# Point mutations in a minibinder against acylphosphatase

The target is acylphosphatase: MTMKIRAIVTVKGLVQGVAFRHHTVLQGNQLRVTGWVKNLPNGDVQGCFEGDETDVQALVEWCHHGPSRARVDRVIVERKSFRGEFDTFDVRY

The starting binder is: SLVEPAVREVDKLLALLKRLAKNDPEGRAIRATIAADVPEFVDDYEGEVAKAGSEAEKAEAERIALDFLAGPKRRVQRQIRREIRKLRAAQ

Computed backbone of the complex, before any changes:
Amino acid sequence: MTMKIRAIVTVKGLVQGVAFRHHTVLQGNQLRVTGWVKNLPNGDVQGCFEGDETDVQALVEWCHHGPSRARVDRVIVERKSFRGEFDTFDVRY
Amino acid sequence: SLVEPAVREVDKLLALLKRLAKNDPEGRAIRATIAADVPEFVDDYEGEVAKAGSEAEKAEAERIALDFLAGPKRRVQRQIRREIRKLRAAQ
């Protein structure tokens, strides 16, 4: 039985201005993950990922690498209870 | 390519928002955010086109680019509607 989870993910490094958010959305849609991703004022990228545990873990693993122009220094993951809050995966403004 | 006209449409909406809300901090913040994001996305799109080995791959890059431009467009349109409501409420 596949468990559904929610993760709040913070990506630190050279991660803004390198299409990180856009590629996260593409990866998340391929993995059937829902939620959002946004730029934070401090230079980080933050996301909220919901879905099957294995799919969310795969998206988090991708975040450790990011798109080719990114330099990912750290990925901080806070696991939460699944809420079923989202139908899509989008860039949040 | 349909990406260039889509970018021009977002730019026209940003210009309208600027005229409607020149001194509104919320309007300025949204304009700054979208104005920074659109070039980032266009650069990514152009990179995907340059890497494409087929017309099918170029078409997919275009489709993806148009989908991502829809978000900025909707956000600017939403702010324009808010600014018009503010102006009407001040009459």

Every structure and binding outcome here is a computed prediction, and none has been measured.

## 1. Isoleucine 34 to methionine

Changing isoleucine 34 to methionine in the binder's second helix weakens predicted binding. The isoleucine rests against target Tyr93, while the methionine candidate has no reliably modelled pose. In this sequence, a more flexible chain may support the ring less well. The starting binder remains the working design.

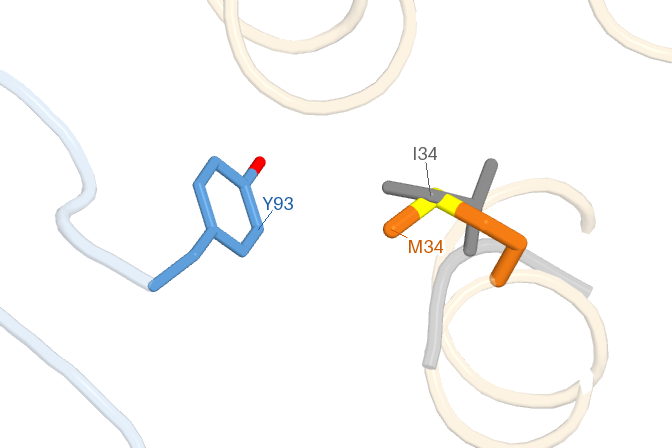
Isoleucine 34 to methionine beside target Tyr93, with the old side chain gray, the new one orange and the target's residues blue. Each close-up shows one of several predicted models, with close polar atoms joined by dashes; the text counts only contacts that most of the models share.

## 2. Glutamate 40 to asparagine

When glutamate 40 to asparagine is introduced in helix 2, the predicted complex is weaker. Binder Glu40 hydrogen-bonds to the backbone of target Val18 and Ala19 and forms a salt bridge with target Arg21. Asparagine is shorter and neutral, so it probably cannot do both jobs. Its pose is uncertain, and Glu40 stays.

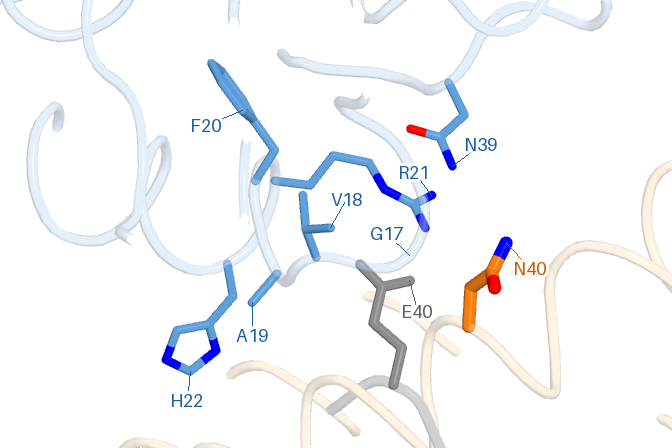
Glutamate 40 to asparagine near target Val18, Ala19 and Arg21.

## 3. Aspartate 44 to histidine

Aspartate 44 to histidine, in helix 2 of the working design, seems unfavorable to modelled binding. The aspartate lies against target Ala19 and His23 and hydrogen-bonds to the latter. A bulkier ring may spoil that pairing, though no dependable pose shows how. The mutation is dropped.

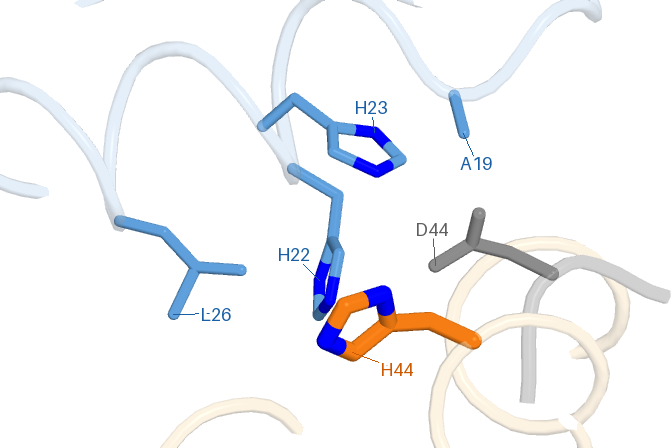
Aspartate 44 to histidine near target Ala19 and His23.

## 4. Phenylalanine 41 to isoleucine

Per the model, phenylalanine 41 to isoleucine probably enhances recognition of the target. Both side chains reach from helix 2 to target His22, and binder Asp37 now also leans on target Tyr93. The smaller hydrophobic residue may let the helix settle better. This candidate becomes the working design.

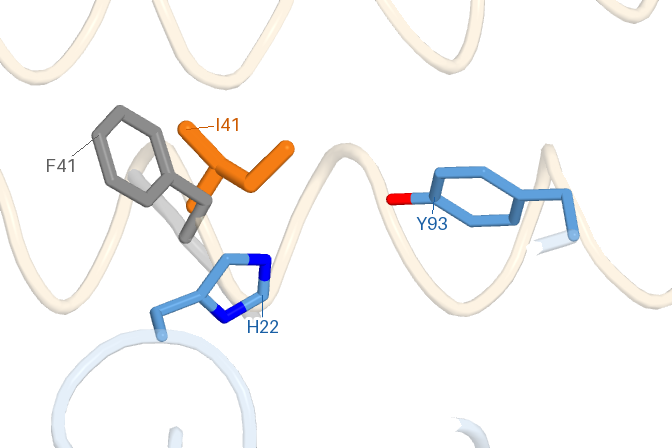
Phenylalanine 41 to isoleucine with target His22 and Tyr93.

## 5. Aspartate 37 to glutamate

Aspartate 37 to glutamate in helix 2 greatly weakens predicted binding. Binder Asp37 links two target residues, with a salt bridge to Arg21 and a hydrogen bond to Tyr93. Glutamate keeps the charge but yields no convincing complex, suggesting that its extra methylene misplaces the carboxylate. Asp37 stays.

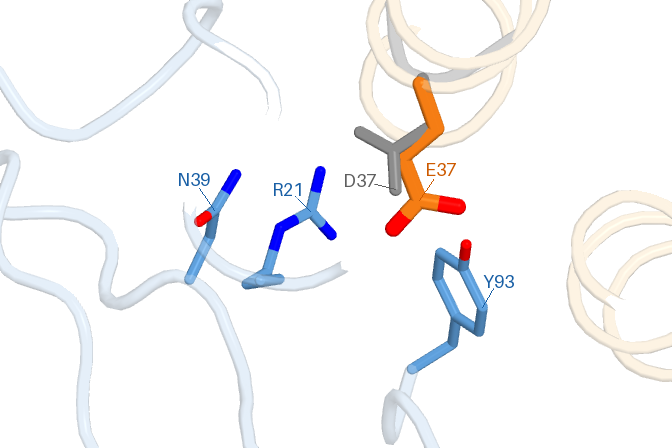
Aspartate 37 to glutamate, overlaid on the earlier pose, near target Arg21 and Tyr93.

## 6. Isoleucine 41 to serine

With isoleucine 41 changed to serine, the modelled complex is much weaker. The binder's isoleucine covers target His22, and a small polar serine probably offers too little surface to replace it. The candidate cannot be placed reliably, and Ile41 is kept.

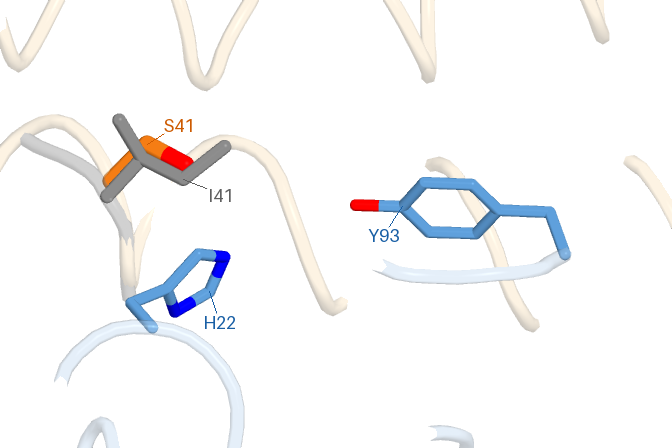
Isoleucine 41 to serine, overlaid on the earlier pose, with target His22 and Tyr93.

## 7. Glutamate 40 to aspartate

In the prediction, glutamate 40 to aspartate appears unfavorable to binding. The charge survives, but the shorter chain probably struggles to reach both the target's loop backbone and its Arg21. The bound arrangement is unclear, and the working design keeps Glu40.

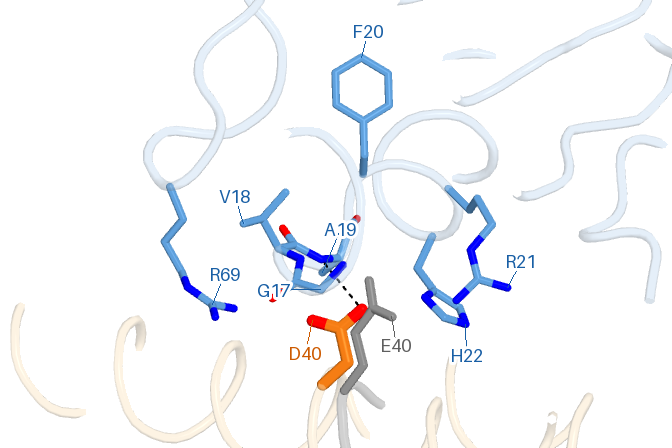
Glutamate 40 to aspartate near target Gly17, Val18, Ala19 and Arg21.

## 8. Isoleucine 34 to methionine

According to the model, isoleucine 34 to methionine, now alongside binder Ile41, probably enhances recognition by a large margin. Methionine keeps the contact with target Tyr93. Binder Asp37 gains a hydrogen bond to target His22, and binder Glu40 trades its contact with that histidine for a hydrogen bond to the backbone of target Gly17. Binder Phe68 touches target His23 in place of Val25, and binder Pro72 leaves target Tyr93.

The same mutation hurt in candidate 1, where the only difference was Phe41, so its effect appears to depend on that residue two turns along the helix. Met34 is carried forward.

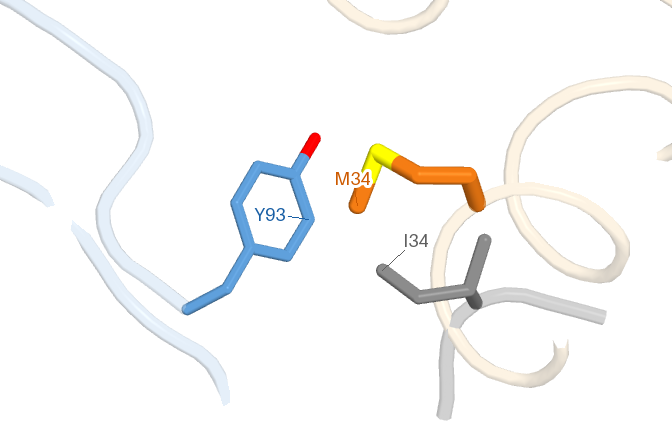
Isoleucine 34 to methionine beside target Tyr93.

## 9. Phenylalanine 68 to leucine

Phenylalanine 68 to leucine in the binder's third helix sharply weakens predicted binding. The ring spans His22, His23 and Leu26 on a target helix. Leucine is hydrophobic too, but may be too small to cover this patch. No trustworthy pose emerges, and Phe68 stays.

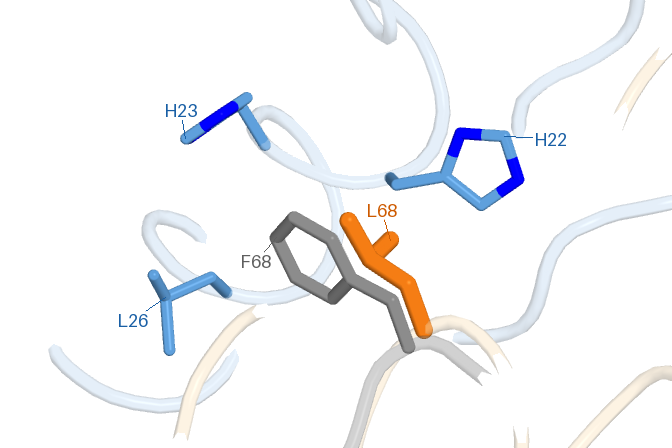
Phenylalanine 68 to leucine, overlaid on the earlier pose, against target His22, His23 and Leu26.

## 10. Aspartate 44 to tryptophan

When aspartate 44 to tryptophan is introduced, the computed complex is far weaker. Tryptophan still touches target Ala19 and His23, and binder Glu40 regains contact with target His22, but the hydrogen bond to His23 disappears. Together with candidate 3, this suggests the position suits a small hydrogen-bond acceptor. Asp44 is retained.

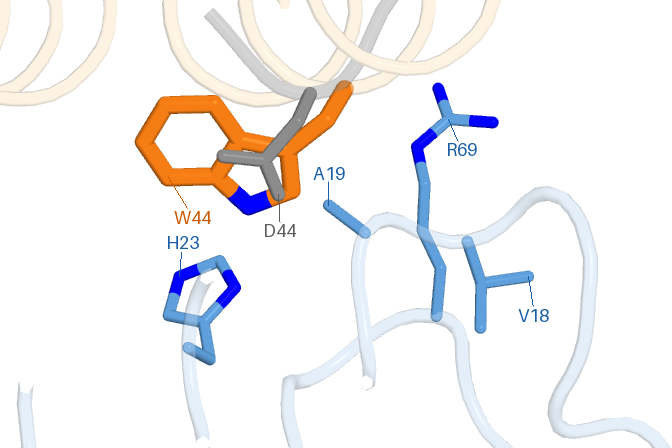
Aspartate 44 to tryptophan near target Ala19 and His23.

## 11. Glutamate 40 to tyrosine

Placed in the working design, glutamate 40 to tyrosine looks highly unfavorable to predicted binding. The glutamate now bonds to the backbone of target Gly17, Val18 and Ala19 while pairing with target Arg21. A bulky neutral ring is unlikely to reproduce that network. The pose is unresolved, and the mutation is dropped.

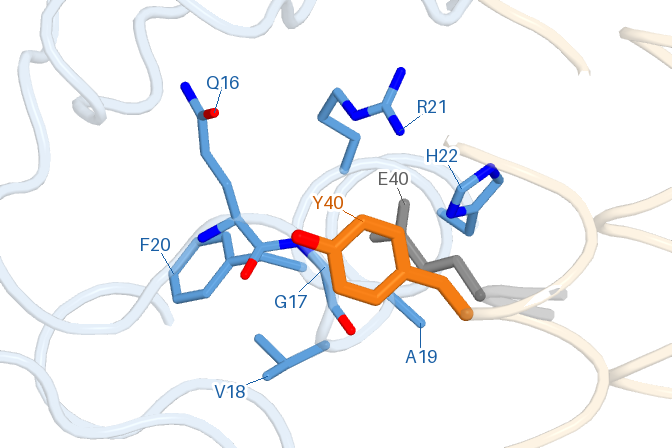
Glutamate 40 to tyrosine, overlaid on the earlier pose, near target Gly17, Val18, Ala19 and Arg21.

## 12. Phenylalanine 68 to asparagine

Per the model, phenylalanine 68 to asparagine probably impairs recognition severely. A short polar amide is presumably a poor substitute for a ring lying across the target's Leu26 and two histidines. No credible pose is found, and binder Phe68 remains.

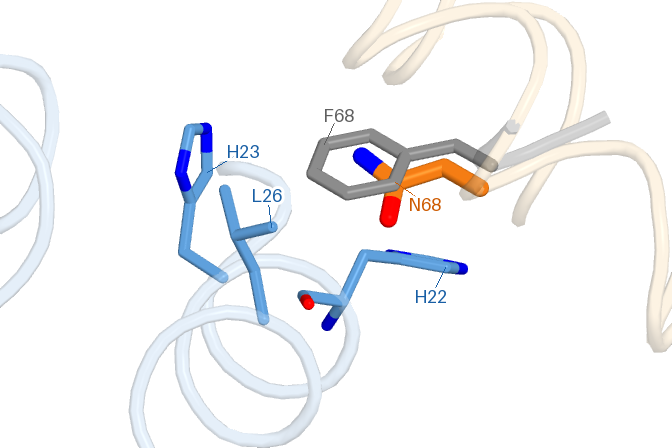
Phenylalanine 68 to asparagine, overlaid on the earlier pose, against target His22, His23 and Leu26.

## 13. Aspartate 37 to threonine

Aspartate 37 to threonine in the binder is predicted to weaken binding greatly. The aspartate pairs with target Arg21 and hydrogen-bonds to target His22 and Tyr93. Neutral threonine cannot make the salt bridge, and its pose is uncertain. Since glutamate also fares badly, both charge and length seem to matter. Asp37 stays.

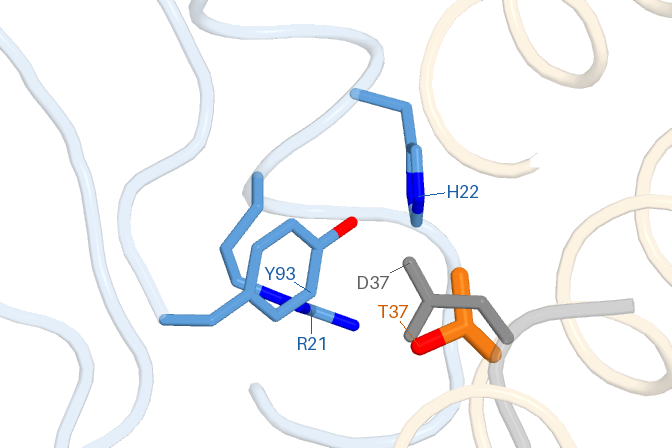
Aspartate 37 to threonine, overlaid on the earlier pose, near target Arg21, His22 and Tyr93.

## 14. Phenylalanine 68 to tryptophan

With phenylalanine 68 changed to tryptophan, the predicted complex is much weaker. The larger ring may not fit over target His22, His23 and Leu26, though the pose is too doubtful to tell. Smaller, polar and larger replacements all lose, which points to a shape preference. Binder Phe68 is kept.

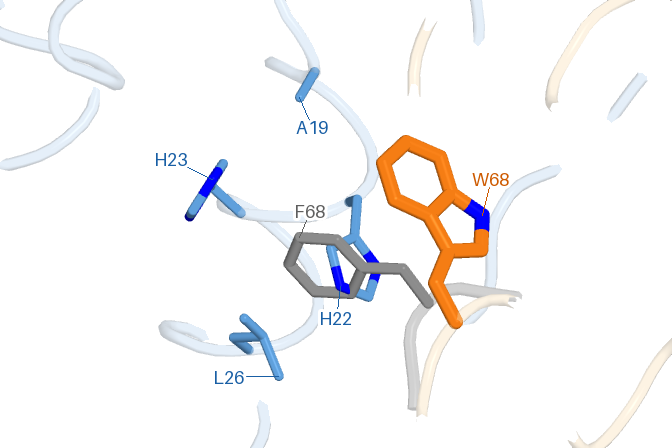
Phenylalanine 68 to tryptophan against target His22, His23 and Leu26.

## 15. Glutamate 48 to lysine

Glutamate 48 to lysine, in helix 2, seems strongly unfavorable to modelled binding. The glutamate only grazes target Ser68 and the lysine candidate has no settled pose, so contacts do not explain so large a loss. Reversing the charge may disturb local electrostatics. The working design is unchanged.

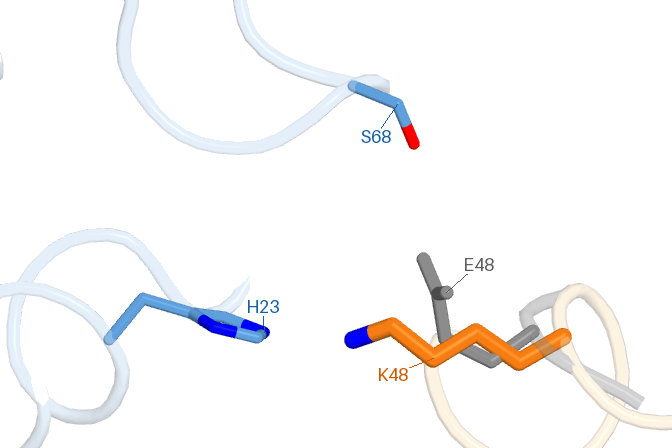
Glutamate 48 to lysine, overlaid on the earlier pose, with target His23 and Ser68.

## 16. Glutamate 40 to asparagine

The model indicates that glutamate 40 to asparagine, now with binder Met34 and Ile41, probably impairs recognition severely. As in candidate 2, the pose is unreliable, and the likely cause is loss of the carboxylate joining the target's loop backbone to its Arg21. Glu40 stays.

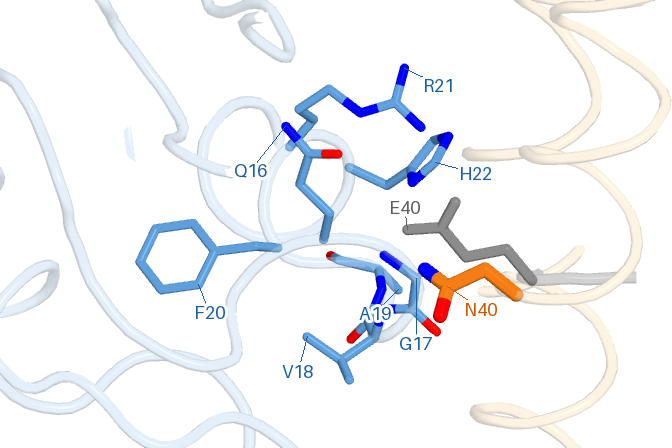
Glutamate 40 to asparagine, overlaid on the earlier pose, near target Gly17, Val18, Ala19 and Arg21.

## 17. Threonine 33 to glutamate

Threonine 33 to glutamate in helix 2 strengthens predicted binding. The threonine touches target Tyr93, whereas the glutamate has no consistent partner on the target. Binder Glu40, Phe68 and Pro72 regain contact with target His22, Val25 and Tyr93, respectively. Meanwhile, binder Asp37 loses its hydrogen bond to target His22, and Phe68 leaves target His23. These exchanges do not clearly explain the gain. Glu33 joins the working design.

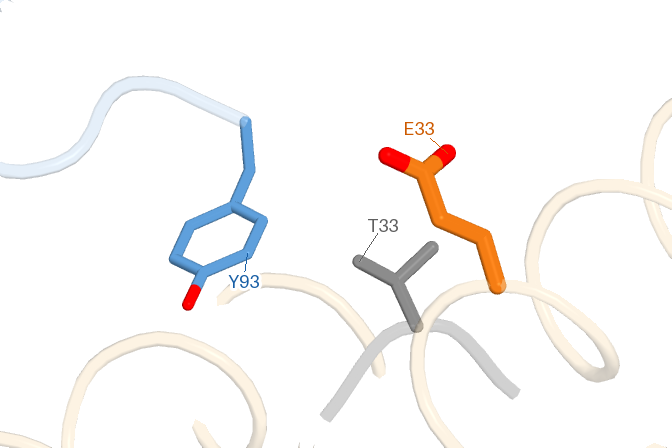
Threonine 33 to glutamate beside target Tyr93.

## 18. Glutamate 33 to alanine

When glutamate 33 to alanine is introduced, the modelled complex is about as tight as before. Alanine touches target Tyr93, while binder Pro72 and Arg75 stop resting on it. Binder Asp37 and Lys51 gain hydrogen bonds to target His22 and Ser68, respectively, and binder Phe68 swaps target Val25 for His23. The tie suggests that position 33 does not need a negative charge. Glu33 remains.

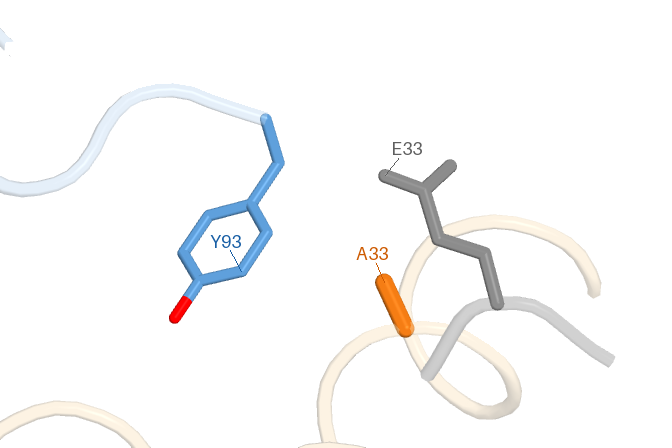
Glutamate 33 to alanine beside target Tyr93.

## 19. Proline 72 to leucine

Proline 72 to leucine, in helix 3, appears favorable to predicted binding. The proline sits against target Tyr93, which the leucine only brushes, but binder Ile30 and Glu33 now meet that tyrosine, and binder Asp37 touches target His22. Binder Glu40 loses its contact with target His22 and its hydrogen bond to target Gly17, and binder Phe68 leaves target Val25.

Proline interrupts helical hydrogen bonding, so the benefit may come indirectly from a more regular helix. Leu72 is kept.

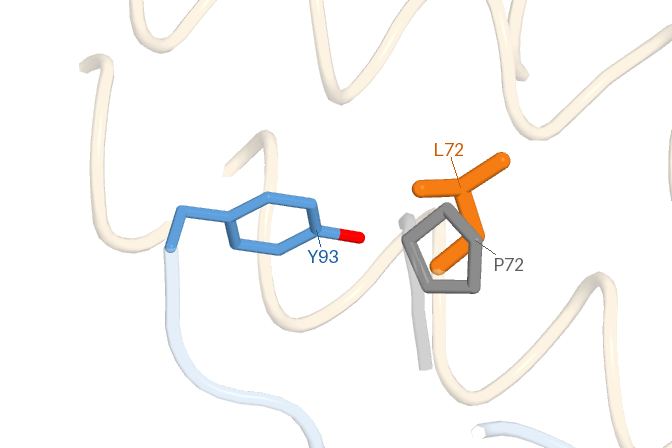
Proline 72 to leucine beside target Tyr93, with the old binder overlaid on the new pose.

## What this target wants from a binder

The best design overall is candidate 19: SLVEPAVREVDKLLALLKRLAKNDPEGRAIRAEMAADVPEIVDDYEGEVAKAGSEAEKAEAERIALDFLAGLKRRVQRQIRREIRKLRAAQ

It carries Glu33, Met34, Ile41 and Leu72, has a confidently modelled interface, and is predicted to bind far better than the starting binder.

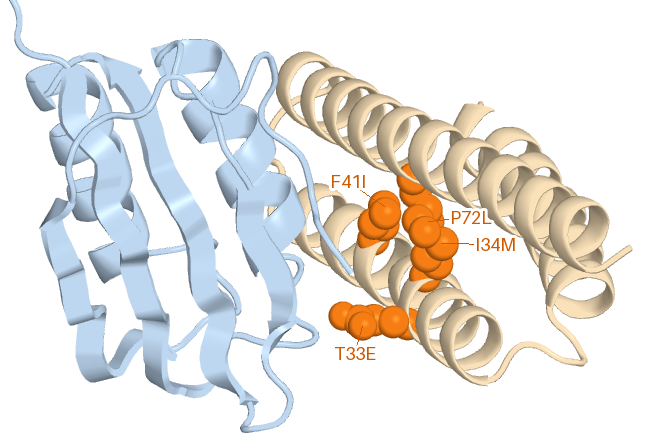
The final complex, with the target pale blue, the binder pale orange and side chains that differ from the start as orange spheres.

The predictions favor three acidic side chains along binder helix 2: Asp37 for target Arg21 and Tyr93, Glu40 for Arg21 and the backbone of target Val18 and Ala19, and Asp44 for target His23. Beside them, they favor hydrophobic residues of particular shapes: binder Ile41 on target His22, binder Phe68 across target His22, His23 and Leu26, and binder Met34 on target Tyr93, provided Ile41 accompanies it. Binder position 33 accepts glutamate or alanine, and position 72 does better with leucine than proline.

In the final model, binder Glu48 and Lys51 also hydrogen-bond to target Ser68, and binder Arg74, Arg75 and Arg78 form salt bridges with target Asp90, although only Glu48 among these is tested by mutation.

The predictions argue against changing the length or charge of binder residues 37 and 40, putting a small polar residue at 41 or a ring at 44, reversing the charge at 48, or replacing the phenylalanine at 68.